Editing a nanobody against the Acinetobacter ferric uptake regulation protein

The target was the ferric uptake regulation protein from Acinetobacter.

Target sequence: MTQAQQRLKKAGLKVTQTRIAVLTLLENQTEIFTVKQVYQKLYKNFNKLSLATVYRVIKDLEAAGLIVQQQFYRGDARYSAVDVAESQVLQIKCVMEDHLNQAQFIDSLQDLLQTFNIHLLEIEFNTGNDPKLQTLGI

Starting nanobody, numbered sequentially along the chain: QVQLVESGGGLVQAGGSLRLSCAASRSDFRVLLMGWYRQAPGKQRELVADIDEDGNTRYADSVKGRFTIARDNAKNTAYLQMNSLKPEDTAVYYCNALILDGSLLDLWGQGTQVTVSS

Here is the predicted structure of the unmutated complex.
Amino acid sequence: MTQAQQRLKKAGLKVTQTRIAVLTLLENQTEIFTVKQVYQKLYKNFNKLSLATVYRVIKDLEAAGLIVQQQFYRGDARYSAVDVAESQVLQIKCVMEDHLNQAQFIDSLQDLLQTFNIHLLEIEFNTGNDPKLQTLGI
Amino acid sequence: QVQLVESGGGLVQAGGSLRLSCAASRSDFRVLLMGWYRQAPGKQRELVADIDEDGNTRYADSVKGRFTIARDNAKNTAYLQMNSLKPEDTAVYYCNALILDGSLLDLWGQGTQVTVSS
């Protein structure tokens, strides 16, 4: 019995080939996938795999707590195994010397990061000299 | 921007019926999957029913034979007919849709309270 089969059974989910394939993909990879990317990785292994079927499986696995959704700033929802989600966070610390247009900066940063398959999760501006705290939820 | 507009909830006595409706705010895209999840207080959100663009349906075991999902593809609208309602069906019902509009979008409605009194 594979690890994915054991986790599905323990979570009370009927063990299906599609559920095994999706969960195995996410457990064995360090990447965080959209529904479309999961479909693209798996479609050739099945006769009639559809985007709707992949989505149904992903929602079932998420509801069972076997995978997690990551919500990114202005991006599609992505999914990973629970333990993978925390191992691939990039942290960048910067000192700002001048004012900047935060919205324009964030847009440019997202474009740059996207070319390297880095997805902006959250950005925090700490302005210690200004009692007005500007916290951007991402 | 596409939004899901839900209607049809309310209070009903056990054995009664309700019909939920979920409409996408536009009709110029494909809706690959539409359906409902429900969440009772203190419980996890669970699938109730969904229907894909080919008409293939899926139902939770607890609602089979009592609930029927249908969709009107021309209006990007889904309907959940809920018959023989039980107090156990009391929950907030959330419409969910998977939309293809250049990108793949995962949309949720605001939720509709359904209360079934004994």

All structures and binding outcomes here were computed, and none was measured in an experiment.

Round 1 applied Asp50→Asn/Asp106→Gly to the starting nanobody, the first template. Asp50, in CDR2, had formed a salt bridge with target Arg56, while Asp106, in CDR3, had hydrogen-bonded to and rested against target Tyr55. In predicted binding, the pair fell far short of the template and was dropped. The variant could not be placed reliably on the target. Losing either carboxylate might have been responsible.

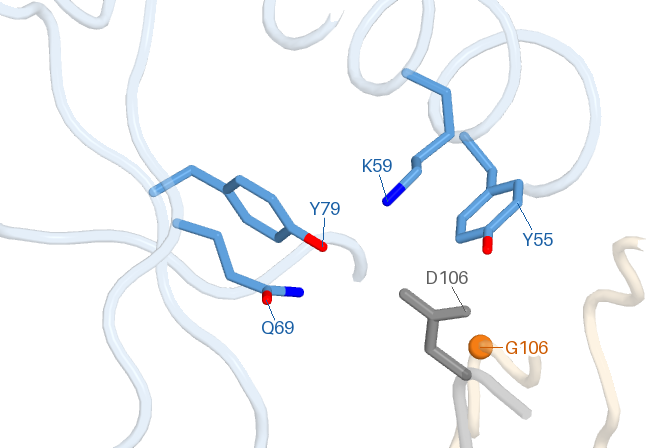
Asp106→Gly near target Tyr55, Lys59, Gln69 and Tyr79, with the old side chain gray, the new one orange and target residues blue. These views use one predicted model apiece and draw its polar contacts as dashes; the text goes by what most predictions agree on, which may be fewer bonds.

Round 2 tried Asp50→Arg alone, again replacing the salt-bridge partner of target Arg56. With this edit applied, binding was presumably much reduced, and the template stayed. No dependable binding geometry emerged. The edit probably turned an attraction into a repulsion by setting a long, positive side chain against another arginine.

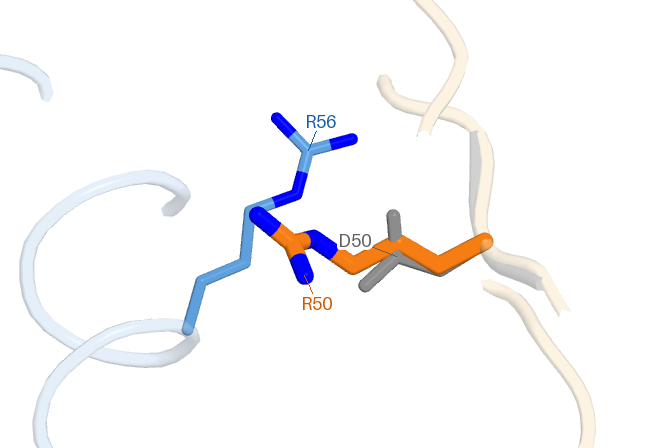
Asp50→Arg near target Arg56, with the variant laid onto the earlier design's pose.

Round 3 made Asn56→Asp in CDR2, where the asparagine had shared a backbone hydrogen bond with target Arg56. Compared with the template, this binder showed a predicted gain in affinity, and it became the new template. Asp56 kept the hydrogen bond and added a salt bridge to the same arginine, although binder Asp52 lost its own. Aspartate has nearly the shape of asparagine, so it likely supplied a well-placed charge without needing more room.

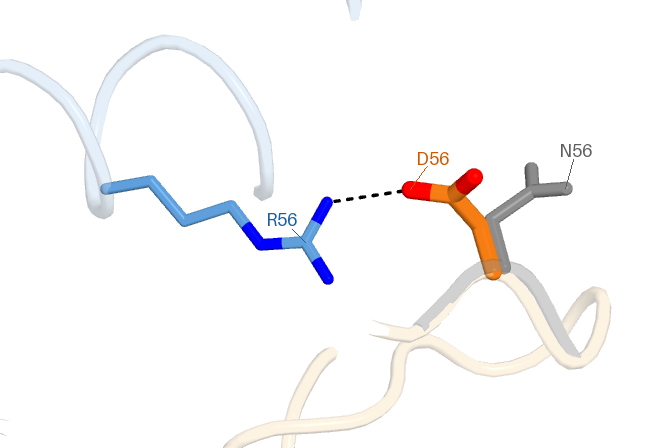
Asn56→Asp beside target Arg56.

Round 4 tested Leu33→Ala in CDR1. The leucine had lain against Ala52, Tyr55 and Arg56, neighbours on a target helix. The edit rendered the binder far less potent in the prediction and was discarded. The model found no convincing way to seat it. A lone methyl group was probably too small to cover that patch of helix.

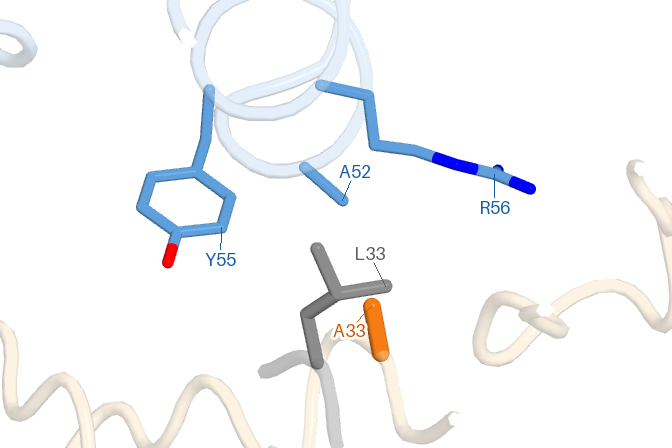
Leu33→Ala near target Ala52, Tyr55 and Arg56.

Round 5 combined Leu32→Ala/Asp106→Arg. Leu32, in CDR1, had touched target Leu51. In this template, Asp106 had a salt bridge to target Lys59 as well as its contacts with Tyr55. Set against the template, the variant was expected to bind far more weakly, and it was not kept. Its position on the target was uncertain. Reduced hydrophobic contact and a positive charge facing a lysine were both plausible causes.

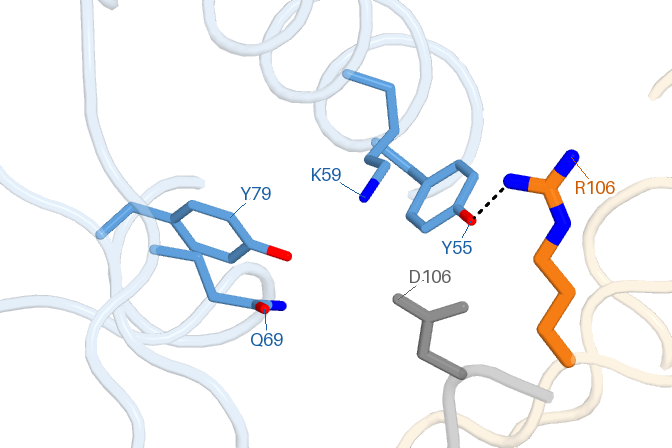
Asp106→Arg near target Tyr55, Lys59, Gln69 and Tyr79.

Round 6 introduced Leu33→Phe/Asp50→Gln. Leu33 had covered target Ala52, Tyr55 and Arg56, and Asp50 had leaned on and paired with that arginine. Owing to these edits, the modelled complex weakened greatly, so the template stood. No trustworthy pose was found. Glutamine cannot form a salt bridge, and the phenyl ring may have crowded the helix, but the two effects could not be separated.

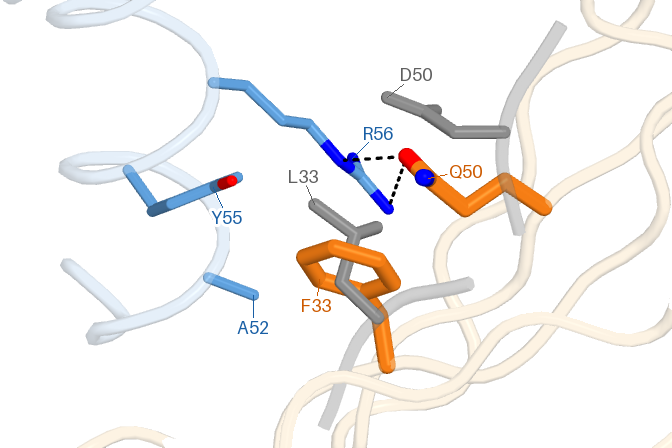
Leu33→Phe/Asp50→Gln near target Ala52, Tyr55 and Arg56.

Round 7 made two CDR2 edits, Asp52→Arg/Asp56→Tyr. Binder Asp52 had only grazed target Ala52 and Arg56, whereas Asp56 had held that arginine by a salt bridge and a backbone hydrogen bond. The pair was predicted to underperform the template by a wide margin and was set aside. Again the binder had no reliable placement. Removing two acids and adding a base probably made the loop a poor host for the target's arginine.

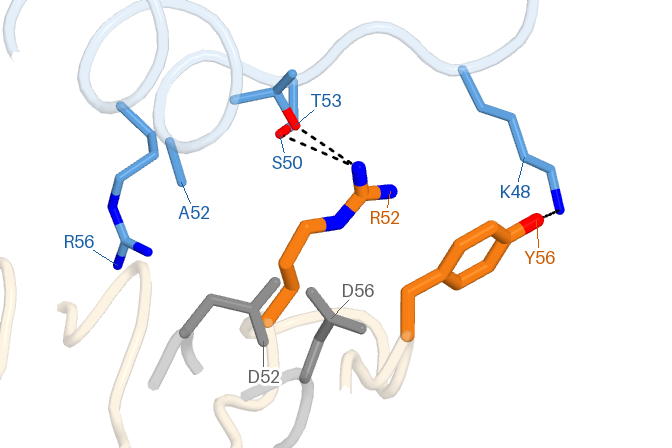
Asp52→Arg/Asp56→Tyr near target Lys48, Ser50, Ala52, Thr53 and Arg56.

Round 8 tried Ile99→Val at a CDR3 position with no lasting target contact. With valine in place, binding was presumably maintained, and the template kept its isoleucine. Valine made no consistent contact either, so trimming one carbon here apparently mattered little.

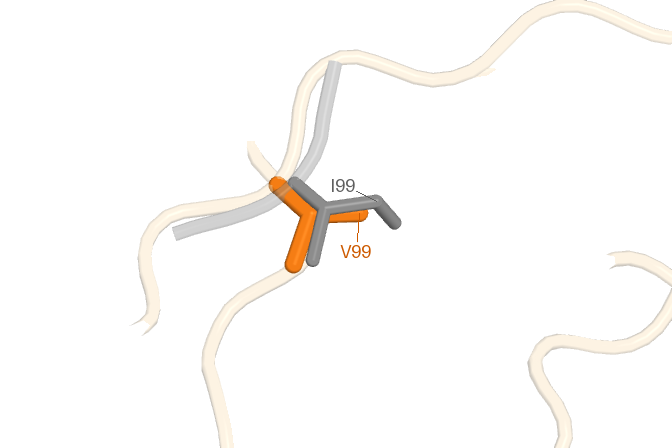
Ile99→Val, with no target residue close enough to be drawn.

Round 9 brought Leu98→Trp/Leu104→Met into CDR3. Leu98 had rested on target Tyr55, and Leu104 on target Val35 and Leu51. Relative to the template, this binder showed a computed loss of affinity and was dropped. Trp98 reached target Val35, Leu51 and Tyr55. Met104 touched target Lys36 and Leu51 and made a backbone hydrogen bond with target Asp76. These broader contacts did not explain the loss, a reminder that touching more residues need not mean fitting better.

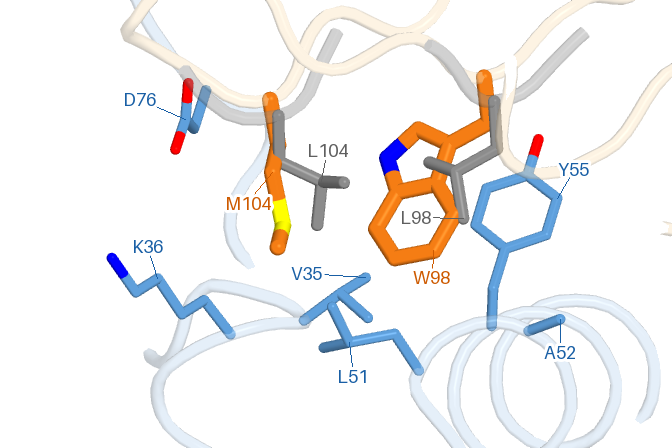
Leu98→Trp/Leu104→Met near target Val35, Lys36, Leu51, Tyr55 and Asp76.

Round 10 paired Leu98→Gly/Ser103→Asp, also in CDR3. Leu98 had sat against target Tyr55, while Ser103 had no persistent partner. The edits rendered the binder more potent in the prediction, and both entered the template.

Gly98 only brushed Tyr55, and Asp103 lay against target Asp76 despite their like charges. Elsewhere, the binder's framework Tyr37 met target Lys59, Asp52 regained its salt bridge to target Arg56, and Asn96 moved its hydrogen bond from target Tyr55 to Lys59. The benefit may have come from the binder settling differently, though neither edit could be credited alone.

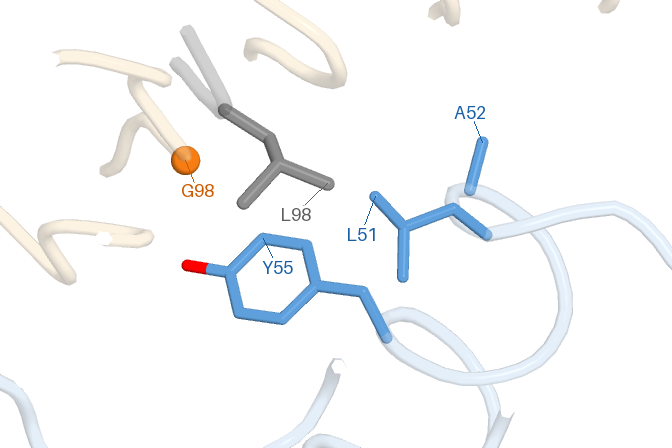
Leu98→Gly near target Leu51, Ala52 and Tyr55.

Round 11 shortened two CDR1 side chains with Leu32→Val/Leu33→Val. Leu32 had contacted target Leu51, and Leu33 target Tyr55 and Arg56. Against the template, the variant was predicted to bind more tightly, and it took over as template.

Both valines kept those contacts and also touched target Ala52. Binder Asn96 switched back from target Lys59 to Tyr55, Gly98 made a backbone hydrogen bond with that tyrosine, and Asp103 reached target Thr34. Together, the compact branched side chains may have let the helix sit closer while still providing the hydrophobic surface that alanine lacked.

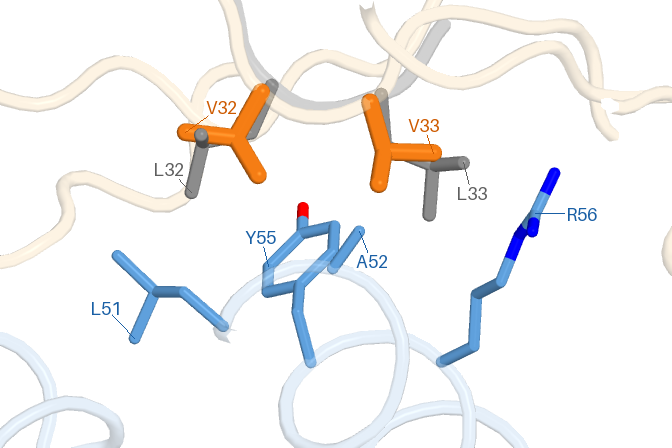
Leu32→Val/Leu33→Val near target Leu51, Ala52, Tyr55 and Arg56.

Round 12 tested Leu105→Ile in CDR3, where leucine had just skimmed target Asp76. After the edit, the modelled complex held about as well as before, and the template was unchanged. Isoleucine made the same glancing contact, suggesting that branching mattered little at this edge of the interface.

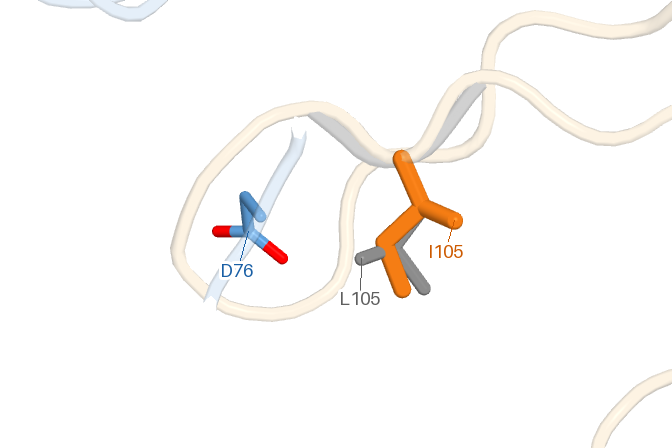
Leu105→Ile near target Asp76.

Round 13 tried Thr57→Trp/Leu105→Ile. Thr57, in CDR2, had been in marginal contact with target Arg56, as had Leu105 with target Asp76. The pair roughly matched the template in predicted binding and was not adopted. Trp57 still only grazed the arginine, Ile105 had no regular partner, and binder Asp52 stopped pressing against target Arg56. The large indole ring apparently found little target surface to use.

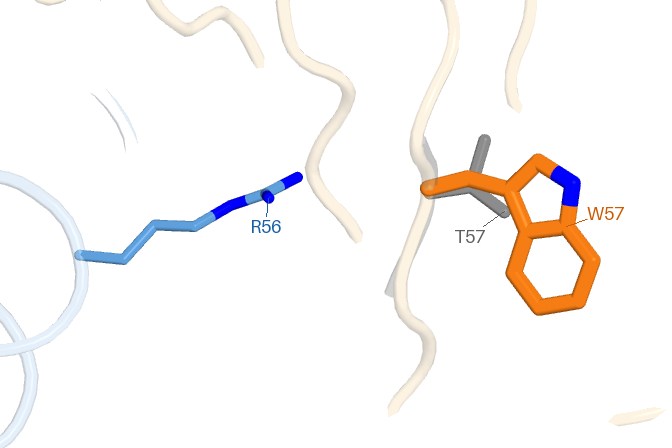
Thr57→Trp near target Arg56.

Round 14 made Asp106→Ile alone. By now the aspartate had hydrogen bonds to target Tyr55 and Gln69 and a salt bridge to Lys59, although it also lay near the target's negative Glu62. With isoleucine there, binding was presumably far weaker, so Asp106 stayed.

Ile106 rested against target Tyr55 and Tyr79 but could make none of those polar bonds. Contacts also disappeared between binder Tyr37 and target Lys59, and between binder Leu104 and target Leu51. Hydrophobic contact seemed a poor substitute for the carboxylate's network, consistent with the earlier glycine and arginine variants.

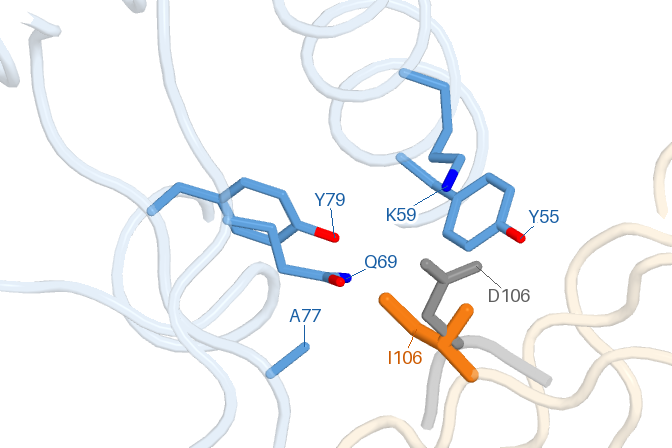
Asp106→Ile near target Tyr55, Lys59, Gln69, Ala77 and Tyr79.

Round 15 applied Val33→Tyr/Gly98→Leu. Val33 had touched target Ala52, Tyr55 and Arg56, and Gly98 had shared a backbone hydrogen bond with Tyr55. In comparison with the template, this binder showed a predicted drop in affinity and was not retained.

Tyr33 kept contact with Tyr55 and Arg56 but not Ala52, and Leu98 leaned on Tyr55 without the hydrogen bond. Binder Ala97 also lost its backbone bond to that tyrosine, and Leu100 left target Leu51, while Asn96 and Leu104 gained some contact. Added bulk at either edited position may have held the CDR3 backbone off the helix.

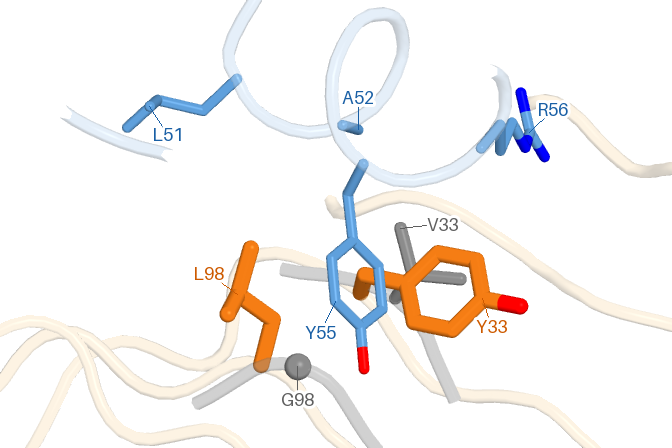
Val33→Tyr/Gly98→Leu near target Leu51, Ala52, Tyr55 and Arg56.

Round 16 combined Arg58→Ile/Gly102→Asn. Arg58, in CDR2, had formed a salt bridge with target Asp60 and lain against target Arg56, close to the positive charges of both that residue and target Arg19. Gly102, in CDR3, had a backbone hydrogen bond with target Lys36. The edits rendered the binder much less potent in the model, and the template remained.

Asn102 preserved the backbone bond. Ile58 still touched target Arg56, but the bridge to Asp60 was gone, as were binder Asp56's salt bridge and Leu104's contact with target Leu51. The lost ion pairs probably outweighed any relief from repulsion, although a cost from replacing glycine could not be excluded.

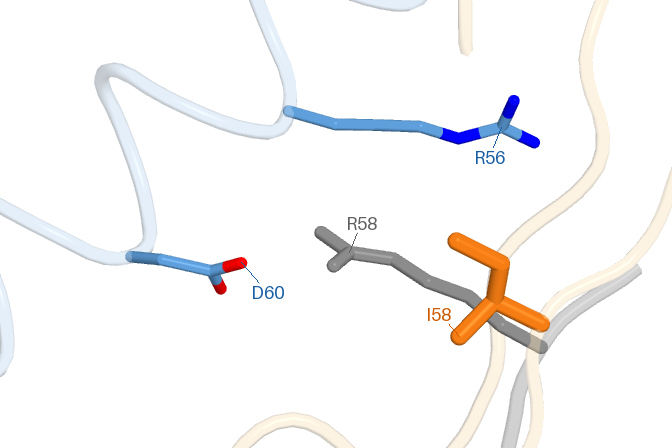
Arg58→Ile near target Arg56 and Asp60.

Round 17 tested Asp103→Asn/Asp106→Arg. Asp103 had hydrogen-bonded to Thr34 in a target loop and sat against target Asp76. Asp106 had bonded to target Tyr55, Lys59 and Gln69. Next to the template, the variant was expected to bind far more weakly and was discarded. It had no credible pose. Given round 14, losing Asp106 was the likelier cause, leaving the effect of Asn103 unknown.

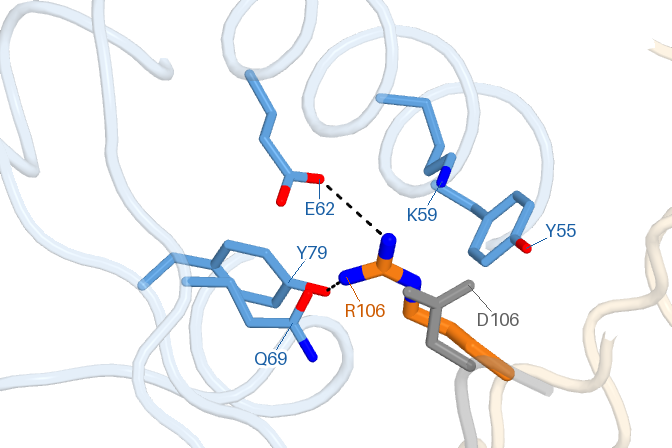
Asp106→Arg near target Tyr55, Lys59, Glu62, Gln69 and Tyr79.

Round 18 made Asp50→Asn alone, removing the charge that had paired with target Arg56. Owing to this edit, the predicted complex weakened sharply, and Asp50 was kept.

The binder shifted, leaving Asn50 with only a faint contact to target Lys59. Binder Val32 slid from target Leu51 onto Tyr55 and Arg56, Arg30 came near that arginine's like charge, and Val33 and Tyr37 lost contacts. Because asparagine is so similar in shape, the negative charge itself probably anchored the pose, which fitted every other variant at position 50.

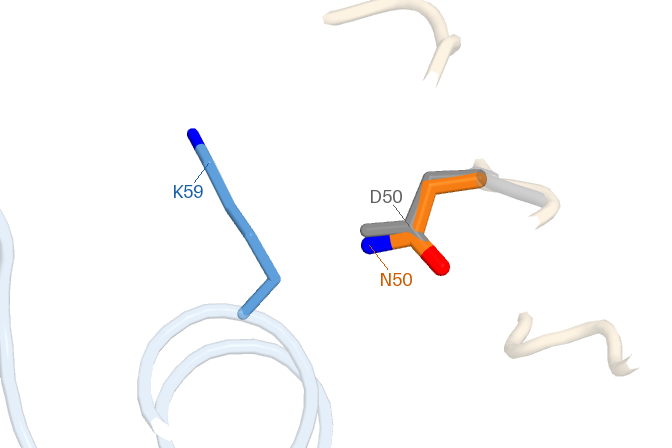
Asp50→Asn near target Lys59, with the old binder laid onto the new pose.

The best design overall was the template from round 11, carrying Leu32→Val/Leu33→Val/Asn56→Asp/Leu98→Gly/Ser103→Asp. It was predicted to bind far better than the starting nanobody, with moderate confidence in the modelled interface.

Final sequence: QVQLVESGGGLVQAGGSLRLSCAASRSDFRVVVMGWYRQAPGKQRELVADIDEDGDTRYADSVKGRFTIARDNAKNTAYLQMNSLKPEDTAVYYCNAGILDGDLLDLWGQGTQVTVSS

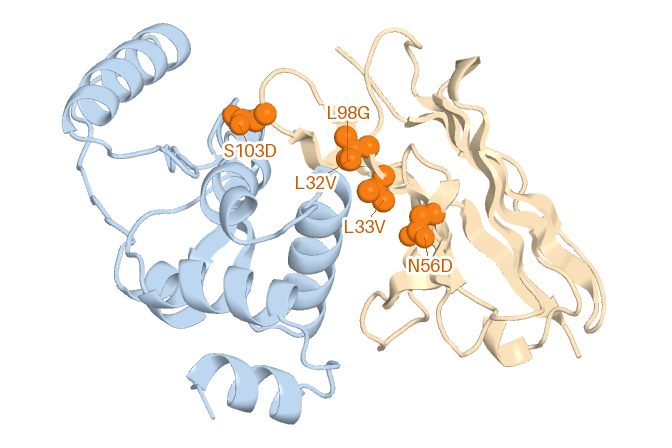
The whole final complex, with the target pale blue, the binder pale orange and the side chains that differ from the start as orange spheres.

The predictions favored a binder that met the target helix running through Leu51, Ala52, Tyr55, Arg56 and Lys59 with well-placed acids. Aspartates at binder positions 50, 52 and 56 gathered around target Arg56, and Asp106 linked target Tyr55, Lys59 and Gln69. Single edits supported Asp50, Asp56 and Asp106 most directly. Binder Arg58 also seemed worth keeping for its bridge to target Asp60.

Between these charges, the models favored compact side chains: valines at binder positions 32 and 33, and glycine at 98, where the CDR3 backbone bonded to target Tyr55. These arrived in pairs of edits, as did Asp103 beside target Thr34, so their individual worth remained uncertain. Binder Leu100 and Leu104 completed the hydrophobic contact with target Leu51, while positions 57, 99 and 105 tolerated the edits tried without benefit.

Above all, the predictions argued against neutralizing or reversing the charge at binder positions 50 and 106, or shrinking position 33 to alanine. Less firmly, they argued against aromatic bulk at 33 or 98.